Minibinder mutations against a DUF6908 domain-containing protein

The target is a DUF6908 domain-containing protein.

Target sequence: MANIYSRIYKKLEGLGVMDVTESVHLKSQGFMDLVIERLQENHYSLTHYFEQNGDLCPDPDMTIKIVPEMKIAEALTYQDQFCYRVVYPDLEHVNIKAKKELNAFLDQWLSNLKEQGFTWYKVPR

Starting binder sequence: YDDLSDEEFERIYREVYEEYGFDPESPMFIAMILFNLSGIAARISDPAERLRFMIRNTRRMADFYRRRGNDRMADALDRYADRYEYQLRQLEAQ

Predicted complex (target, then binder):
Amino acid sequence: MANIYSRIYKKLEGLGVMDVTESVHLKSQGFMDLVIERLQENHYSLTHYFEQNGDLCPDPDMTIKIVPEMKIAEALTYQDQFCYRVVYPDLEHVNIKAKKELNAFLDQWLSNLKEQGFTWYKVPR
Amino acid sequence: YDDLSDEEFERIYREVYEEYGFDPESPMFIAMILFNLSGIAARISDPAERLRFMIRNTRRMADFYRRRGNDRMADALDRYADRYEYQLRQLEAQ
Repeated sequence: MANIYSRIYKKLEGLGVMDVTESVHLKSQGFMDLVIERLQENHYSLTHYFEQNGDLCPDPDMTIKIVPEMKIAEALTYQDQFCYRVVYPDLEHVNIKAKKELNAFLDQWLSNLKEQGFTWYKVPR
Repeated sequence: YDDLSDEEFERIYREVYEEYGFDPESPMFIAMILFNLSGIAARISDPAERLRFMIRNTRRMADFYRRRGNDRMADALDRYADRYEYQLRQLEAQ
């Protein structure tokens, strides 16, 4: 079976995330808007926004690290209205529970985005 | 696309808790369940019917948590359902 980090990488590739140079704002009727932003080399954010009382509210927002030479990707942070989670609180530590939970969440979210039509451009077969 | 039963909610709950290891009392647990519901709902082609499915089943899941004494999670789920209702009103106003 493929490990989750390779699976995440393939899903990001299929959505065109790595080709975003600054940011893209995607819409799909009946779904929350999606913003993909390149934060720096090999680092991206994925954010859903919803409108509440005229304000745009991010829910959720995730940051992601790509390791292209290994063809893997992983979640780094998660934020919504209720919590903030970090996989690497510093250079020497990892929160194992956050690592498992955030990557499982990201893996499922990317599958939903594909089914909902949030593909930025077609991926070569 | 029938309403999900309490038995189906129980099975999804167990899978998220046991397989993925999410804390049942956290918002991420609820968010993960909602992503599963959204995946099922994606098969519904009409956007308004899709939102109605999400509203209905998110409310039913809130009731499931409320019956188990978890008002915090139930309230959070009701807030998600409120968002879906807002989106439905916007869609129908077009």

All structures and effects on binding described here are computational predictions, not measurements.

The first step makes p.Arg50Ala in the starting binder, and computed binding goes down. Arg50, in binder helix 3, hydrogen-bonds to the backbone of target Gln29 and lies against target Phe31. Alanine has neither the reach nor the polar tip for this, and the variant cannot be placed reliably on the target. The arginine probably anchors the binder to this loop, and it stays.

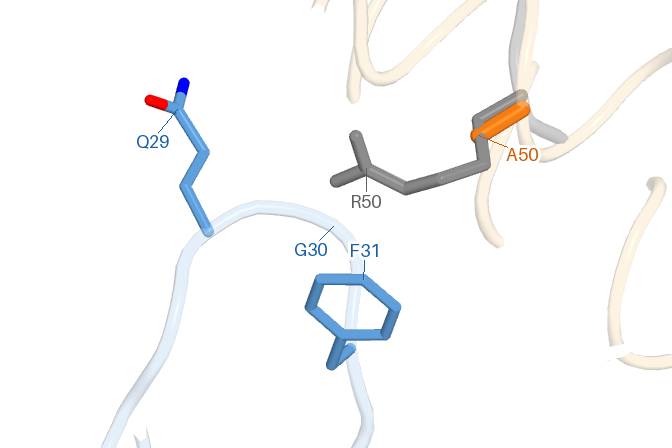
Binder p.Arg50Ala, laid onto the earlier pose near target Gln29, Gly30 and Phe31, with the old side chain gray, the new one orange and target residues blue. In every panel, a dashed line is a polar contact in that particular model; the discussion ignores those that don't recur across predictions.

With p.Phe35Asn, in binder helix 2, predicted binding is improved. The phenylalanine rests against target Phe105 and Trp109, its main chain hydrogen-bonded to target Asn112. Asparagine keeps these contacts, reaches target Gln108 and adds a hydrogen bond to the backbone of target Phe105. Elsewhere, binder Asn36 bonds to target Gln108 and binder Tyr80 to target Asp59. A compact amide seems to suit this spot because it can approach the target's main chain. This variant becomes the current lead.

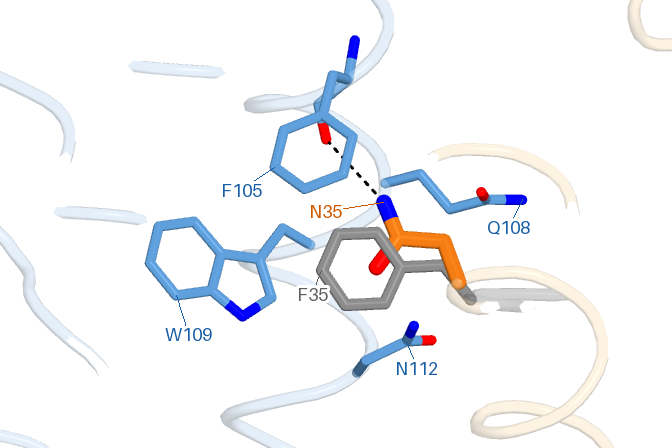
Binder p.Phe35Asn with target Phe105, Gln108, Trp109 and Asn112.

Combining p.Pro27Ala, p.Asn35Val, p.Arg66Glu and p.Arg83Tyr brings a large predicted loss, with no trustworthy binding arrangement. In the current lead, Pro27 sits against target Phe82 and Cys83, Arg83 forms a salt bridge with target Asp59, and Arg66 has no lasting partner on the target. Valine cannot make the side-chain hydrogen bond of Asn35, nor tyrosine the salt bridge. Either could matter, but the mutations are not separated, and all are dropped.

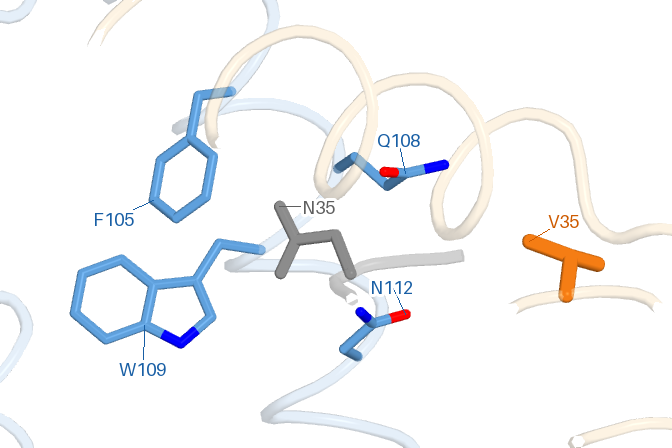
Binder p.Asn35Val, laid onto the earlier pose beside target Phe105, Gln108, Trp109 and Asn112.

On its own, p.Ala31Tyr is predicted to be severely damaging. The methyl group of Ala31 meets target Phe105 from binder helix 2, and with tyrosine there the modelled complex becomes uncertain. The likely reading is that the helix lies too close to the target to admit a ring. Alanine is retained.

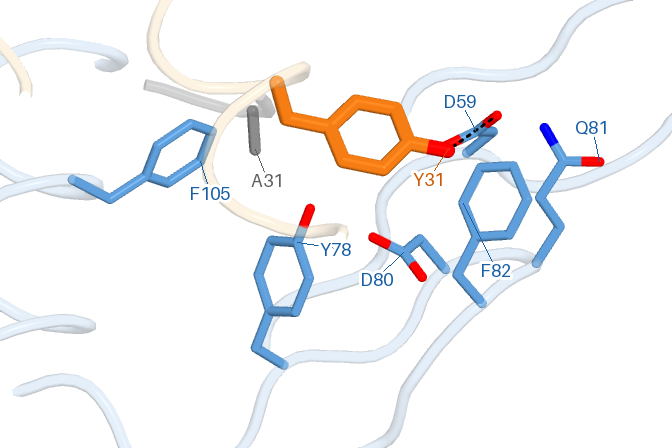
Binder p.Ala31Tyr among target Tyr78, Asp80, Phe82 and Phe105.

Next come p.Met28Phe and p.Ala31Ile, and computed binding goes down sharply. Binder Met28 nestles among target Tyr78, Cys83 and Phe105. Phenylalanine also reaches target Arg85, Glu101 and Leu102, while Ile31 extends to target Tyr78 and Cys83. Yet binder Asn35 loses its bond to the target Phe105 backbone, and binder Pro27 and Met32 part from target Phe82 and Gln108, respectively. The added bulk may prop helix 2 out of its seat, so touching more residues need not mean fitting better. Neither mutation is kept.

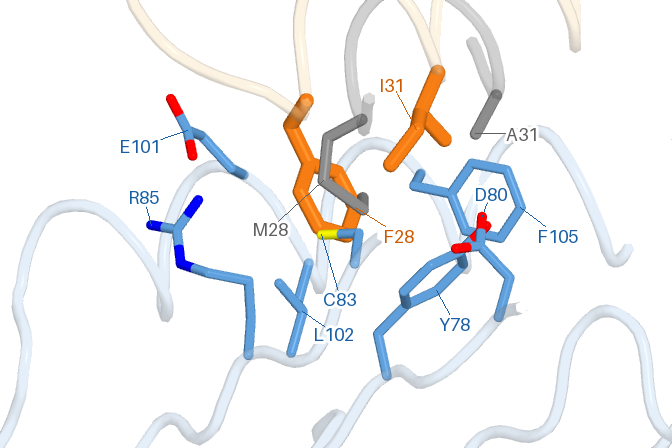
Binder p.Met28Phe and p.Ala31Ile with target Tyr78, Cys83, Arg85, Glu101, Leu102 and Phe105.

Pairing p.Phe22Leu with p.Met28Ser greatly reduces predicted binding and leaves the binder's position in doubt. Phe22, in the loop before binder helix 2, normally covers target Glu101 and Ala104. Leucine offers a smaller surface, and serine is too short and polar to replace methionine among the target's aromatic rings. Lost nonpolar packing is a plausible cause, though each mutation's share is unknown. The current lead stands.

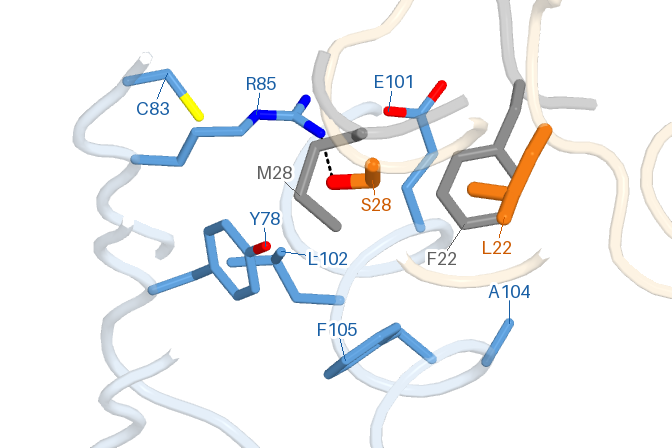
Binder p.Phe22Leu and p.Met28Ser near target Tyr78, Cys83, Glu101, Ala104 and Phe105.

The single mutation p.Ala31Leu gives a predicted loss. Leucine reaches past target Phe105 to Tyr78 and Cys83, but binder Asn35 again gives up its bond to the target backbone, and binder Asn36 its bond to target Gln108. Taken with the tyrosine and isoleucine variants, this suggests that extra volume at position 31 disturbs the seating of the helix. Ala31 remains.

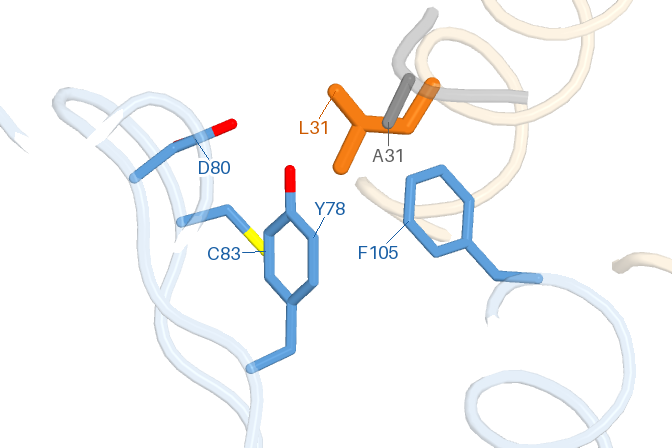
Binder p.Ala31Leu with target Tyr78, Asp80, Cys83 and Phe105.

When p.Tyr20Lys and p.Gln87His are made together, computed binding goes up. Position 20, in binder helix 1, only grazes the target near Lys100 with either side chain. In helix 4, Gln87 hydrogen-bonds to the backbone of target Phe31, whereas histidine just brushes target Met32. Farther off, the main chain of binder Ser38 bonds to target Gln116 and binder Ala42 meets target Glu115, while binder Asn36 loses its bond to target Gln108. The contacts at the mutated sites do not explain the gain. Both mutations enter the current lead.

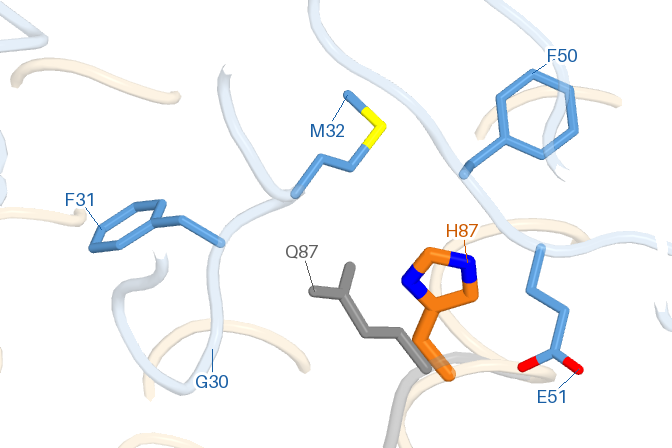
Binder p.Gln87His near target Phe31, Met32, Phe50 and Glu51.

Predicted binding is unchanged by p.Asp2Glu. This residue near the binder's N terminus makes no persistent contact with the target in either form, and the charge is conserved. The mutation is not adopted at this step.

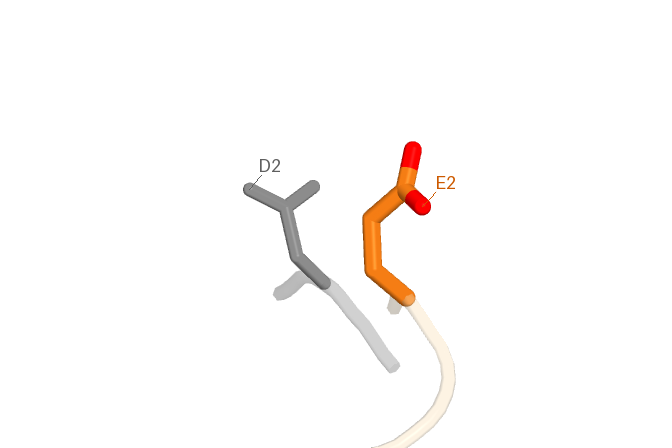
Binder p.Asp2Glu, with no target residue near enough to draw.

The step with p.Phe22Tyr and p.Met28Val produces a steep predicted loss. Tyr22 hydrogen-bonds to the backbone of target Glu101 and Phe105 but leaves target Ala104. Where Met28 fits against target Tyr78, Arg85, Leu102 and Phe105, the shorter valine only skims the pocket, and binder Asn35 loses its bond to the target backbone. The new hydrogen bonds apparently cannot offset the poorer packing, although neither mutation is isolated. Both are discarded.

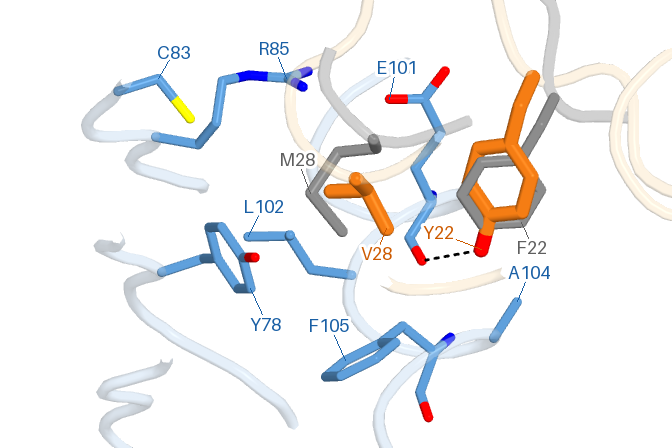
Binder p.Phe22Tyr and p.Met28Val with target Tyr78, Arg85, Glu101, Leu102, Ala104 and Phe105.

Together, p.Asp2Glu, p.Asn36Leu, p.Ala41Ser and p.Ile55Val are predicted to be advantageous. In binder helix 2, Leu36 settles against target Gln108, which the asparagine by now hardly reaches, and Ser41 gives up the alanine's faint contact with target Phe31. Positions 2 and 55 do not engage the target. Binder Asp23 and Ser26 gain hydrogen bonds to target Glu101 and Arg85, respectively, while binder Tyr80 loses its bond to target Asp59. Leucine is the only new side chain with a direct contact, but that does not establish it as the cause. All four are carried forward.

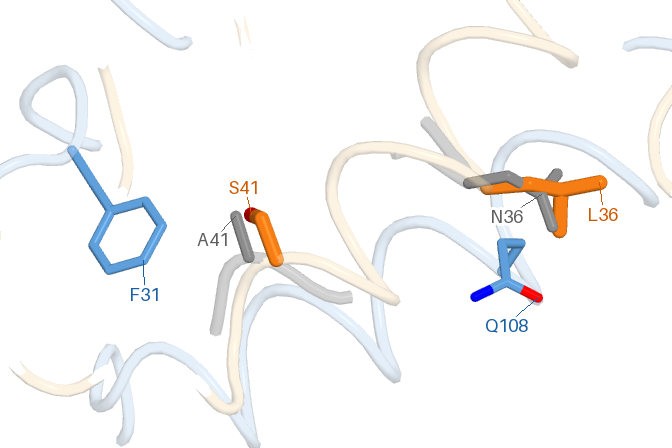
Binder p.Asn36Leu and p.Ala41Ser with target Gln108 and Phe31.

The loop mutation p.Ser26Tyr is predicted to be tolerated, with no real change. The serine's hydrogen bonds to target Arg85 and Glu101 disappear, as does the salt bridge from binder Asp23 to target Lys97. Meanwhile binder Pro27 and Ala76 regain target Phe82, and binder Tyr80 bonds to target Asp59 again. Either these changes balance or the loop's polar contacts contribute little. The current lead keeps Ser26.

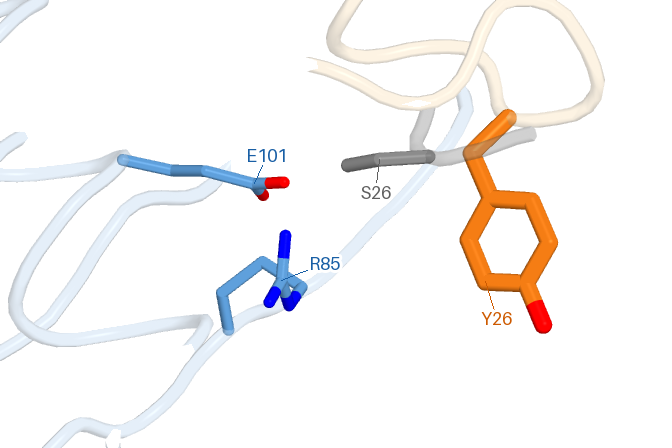
Binder p.Ser26Tyr near target Arg85 and Glu101.

With p.Lys20Arg, p.Met32Tyr, p.Asn35Ser and p.Leu36Met, computed binding drops a long way. Arg20 brings its positive charge close to target Arg7. Tyr32 keeps the methionine's contacts with target Phe105 and Gln108 and adds Ala104, but Met36 no longer holds Gln108. Ser35 still bonds to target Asn112 while losing Gln108, Trp109 and the bond to the Phe105 backbone. Charge repulsion and a shortened side chain at position 35 are both credible causes, and the set is rejected.

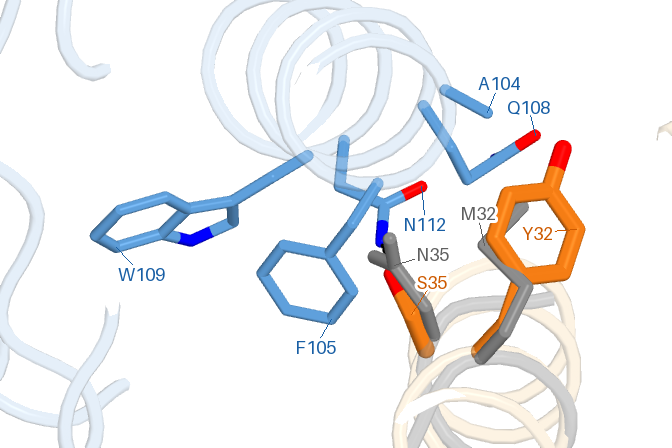
Binder p.Met32Tyr and p.Asn35Ser with target Ala104, Phe105, Gln108, Trp109 and Asn112.

Introducing p.Phe22His and p.Tyr80Arg reduces predicted binding. His22 bonds to the backbone of target Glu101 but no longer covers target Ala104. In binder helix 4, Arg80 forms a salt bridge with target Asp59 in place of the tyrosine's hydrogen bond to target Asp80 and contact with Phe82, and binder Arg79 also leaves Phe82. Both mutations trade aromatic packing for polar contacts, which may be a poor exchange given the cost of shedding water. Neither is taken up.

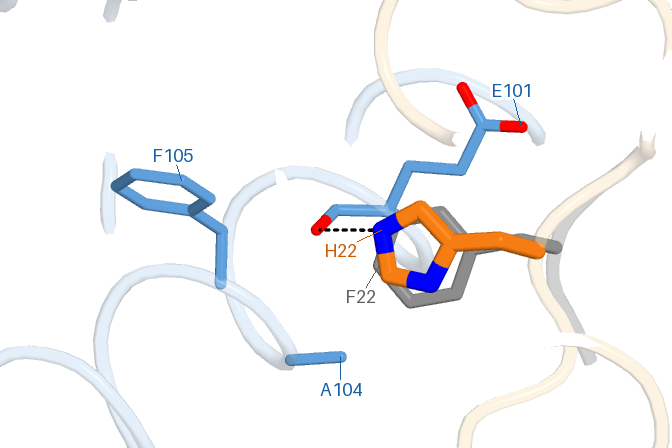
Binder p.Phe22His with target Glu101, Ala104 and Phe105.

After p.Ile30Leu and p.Ile33Leu, computed binding holds steady. Although both sit in binder helix 2, neither position engages the target before or after, and the swaps preserve size and hydrophobicity. The isoleucines stay.

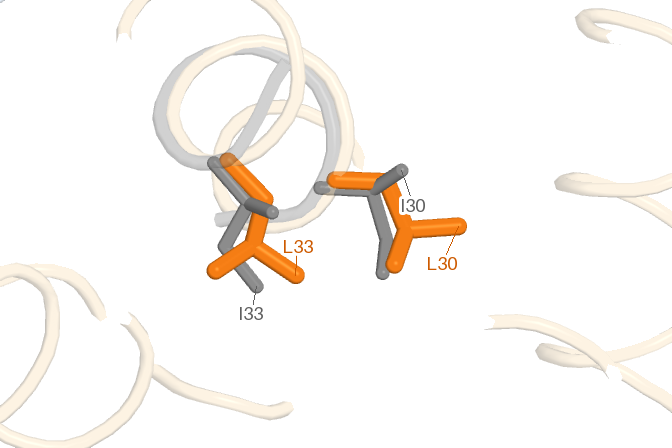
Binder p.Ile30Leu and p.Ile33Leu, with no target residue within drawing range.

A large predicted loss follows p.Asn35Tyr. The ring contacts target Pro60, Phe105 and Trp109, but the asparagine's side-chain bonds to target Asn112 and the Phe105 backbone are gone. In helix 3, binder Pro47 leaves target Gln29 and binder Arg50 switches to the backbone of target Gly30, hinting at a wider shift. As with the original phenylalanine, a ring seems a poor substitute for the amide. Asn35 is kept.

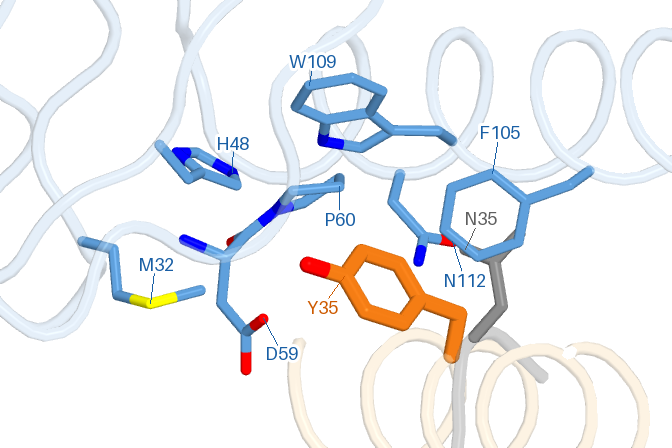
Binder p.Asn35Tyr among target Pro60, Phe105, Trp109 and Asn112.

The combination of p.Gly21Ser, p.Phe22Ala, p.Ala31Leu and p.Arg83Tyr is predicted to be damaging. Ser21 and Ala22 fall out of contact with the target helix around Glu101, and Leu31 again extends to target Tyr78 and Cys83. Tyr83 hydrogen-bonds to target Asp59 and touches Gln81 and Phe82, but lacks the arginine's salt bridge and its contact with target Phe50. Leu31 was unfavorable alone in an earlier lead, so the others cannot be judged from this result. None is carried forward.

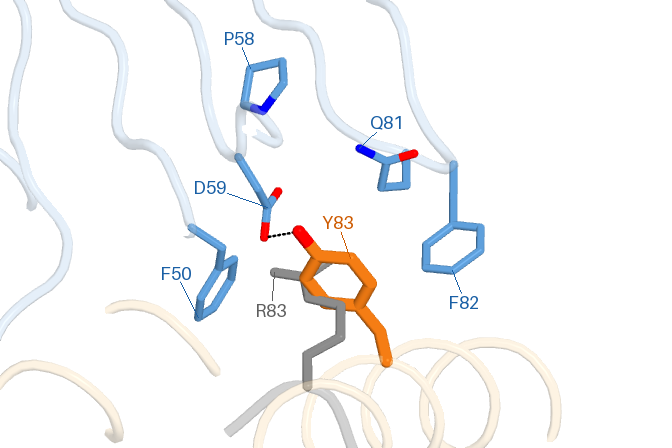
Binder p.Arg83Tyr with target Phe50, Asp59, Gln81 and Phe82.

For p.Leu36Val, predicted binding is essentially the same. Valine makes only a glancing contact with target Gln108, while binder Met32 picks up target Ala104. The leucine's closer fit therefore looks dispensable, another reason not to credit it alone for the earlier gain. Leu36 remains in the current lead.

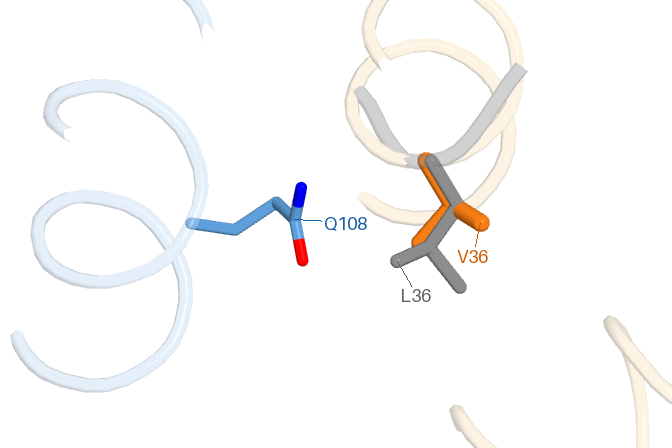
Binder p.Leu36Val beside target Gln108.

The mutation p.His87Tyr leaves computed binding level. In the current lead, the histidine lies against target Phe31 and Met32. Tyrosine keeps Met32, exchanges Phe31 for Phe50 and hydrogen-bonds to the backbone of target Glu51, while binder Ala31 loses touch with target Phe105. Either ring appears to fit, and histidine is retained.

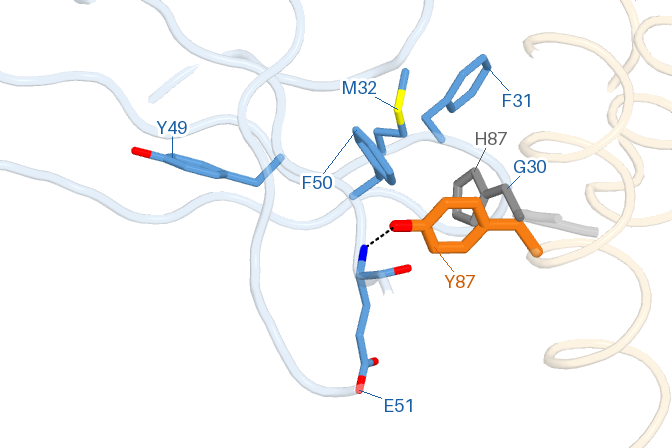
Binder p.His87Tyr near target Phe31, Met32, Phe50 and Glu51.

The best design overall carries p.Asp2Glu, p.Tyr20Lys, p.Phe35Asn, p.Asn36Leu, p.Ala41Ser, p.Ile55Val and p.Gln87His. Its predicted binding is far better than that of the starting binder, and its interface is modelled with confidence.

Final binder sequence: YEDLSDEEFERIYREVYEEKGFDPESPMFIAMILNLLSGISARISDPAERLRFMVRNTRRMADFYRRRGNDRMADALDRYADRYEYHLRQLEAQ

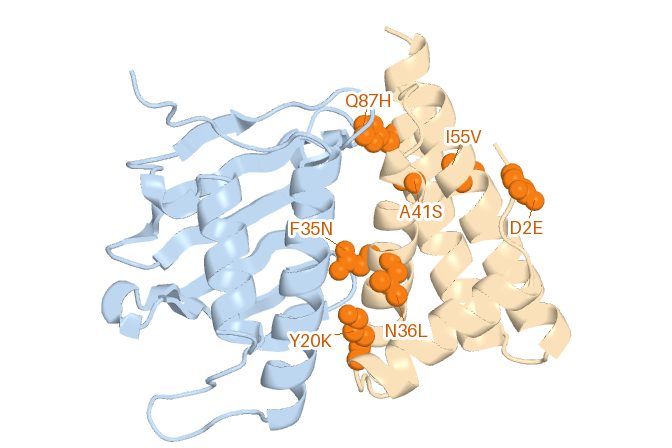
The whole final complex, with the target pale blue, the binder pale orange and side chains that differ from the start as orange spheres.

The predictions favor a binder whose helix 2 sits closely against the target helix bearing Phe105, Gln108, Trp109 and Asn112. The clearest preferences are a small alanine at binder position 31 and an asparagine at 35, whose amide bonds to the target's backbone and to Asn112. They also favor arginine at binder position 50, reaching the target's Gln29 backbone and Phe31.

On less direct evidence, from combined mutations, they favor a flexible methionine at binder position 28 among target Tyr78, Leu102 and Phe105, and phenylalanine at 22 over target Glu101 and Ala104. The same caution applies to binder Tyr80 against target Phe82 and binder Arg83 paired with target Asp59. Binder positions 2, 26, 30, 33, 36 and 87 accept some variation.

The changes to avoid are bulk at binder position 31, an aromatic ring at 35 and truncation of Arg50. Resizing Met28, or trading aromatic packing for new polar contacts, also looks risky. On this target, computed binding appears to depend more on a well-seated helix 2 than on touching additional residues.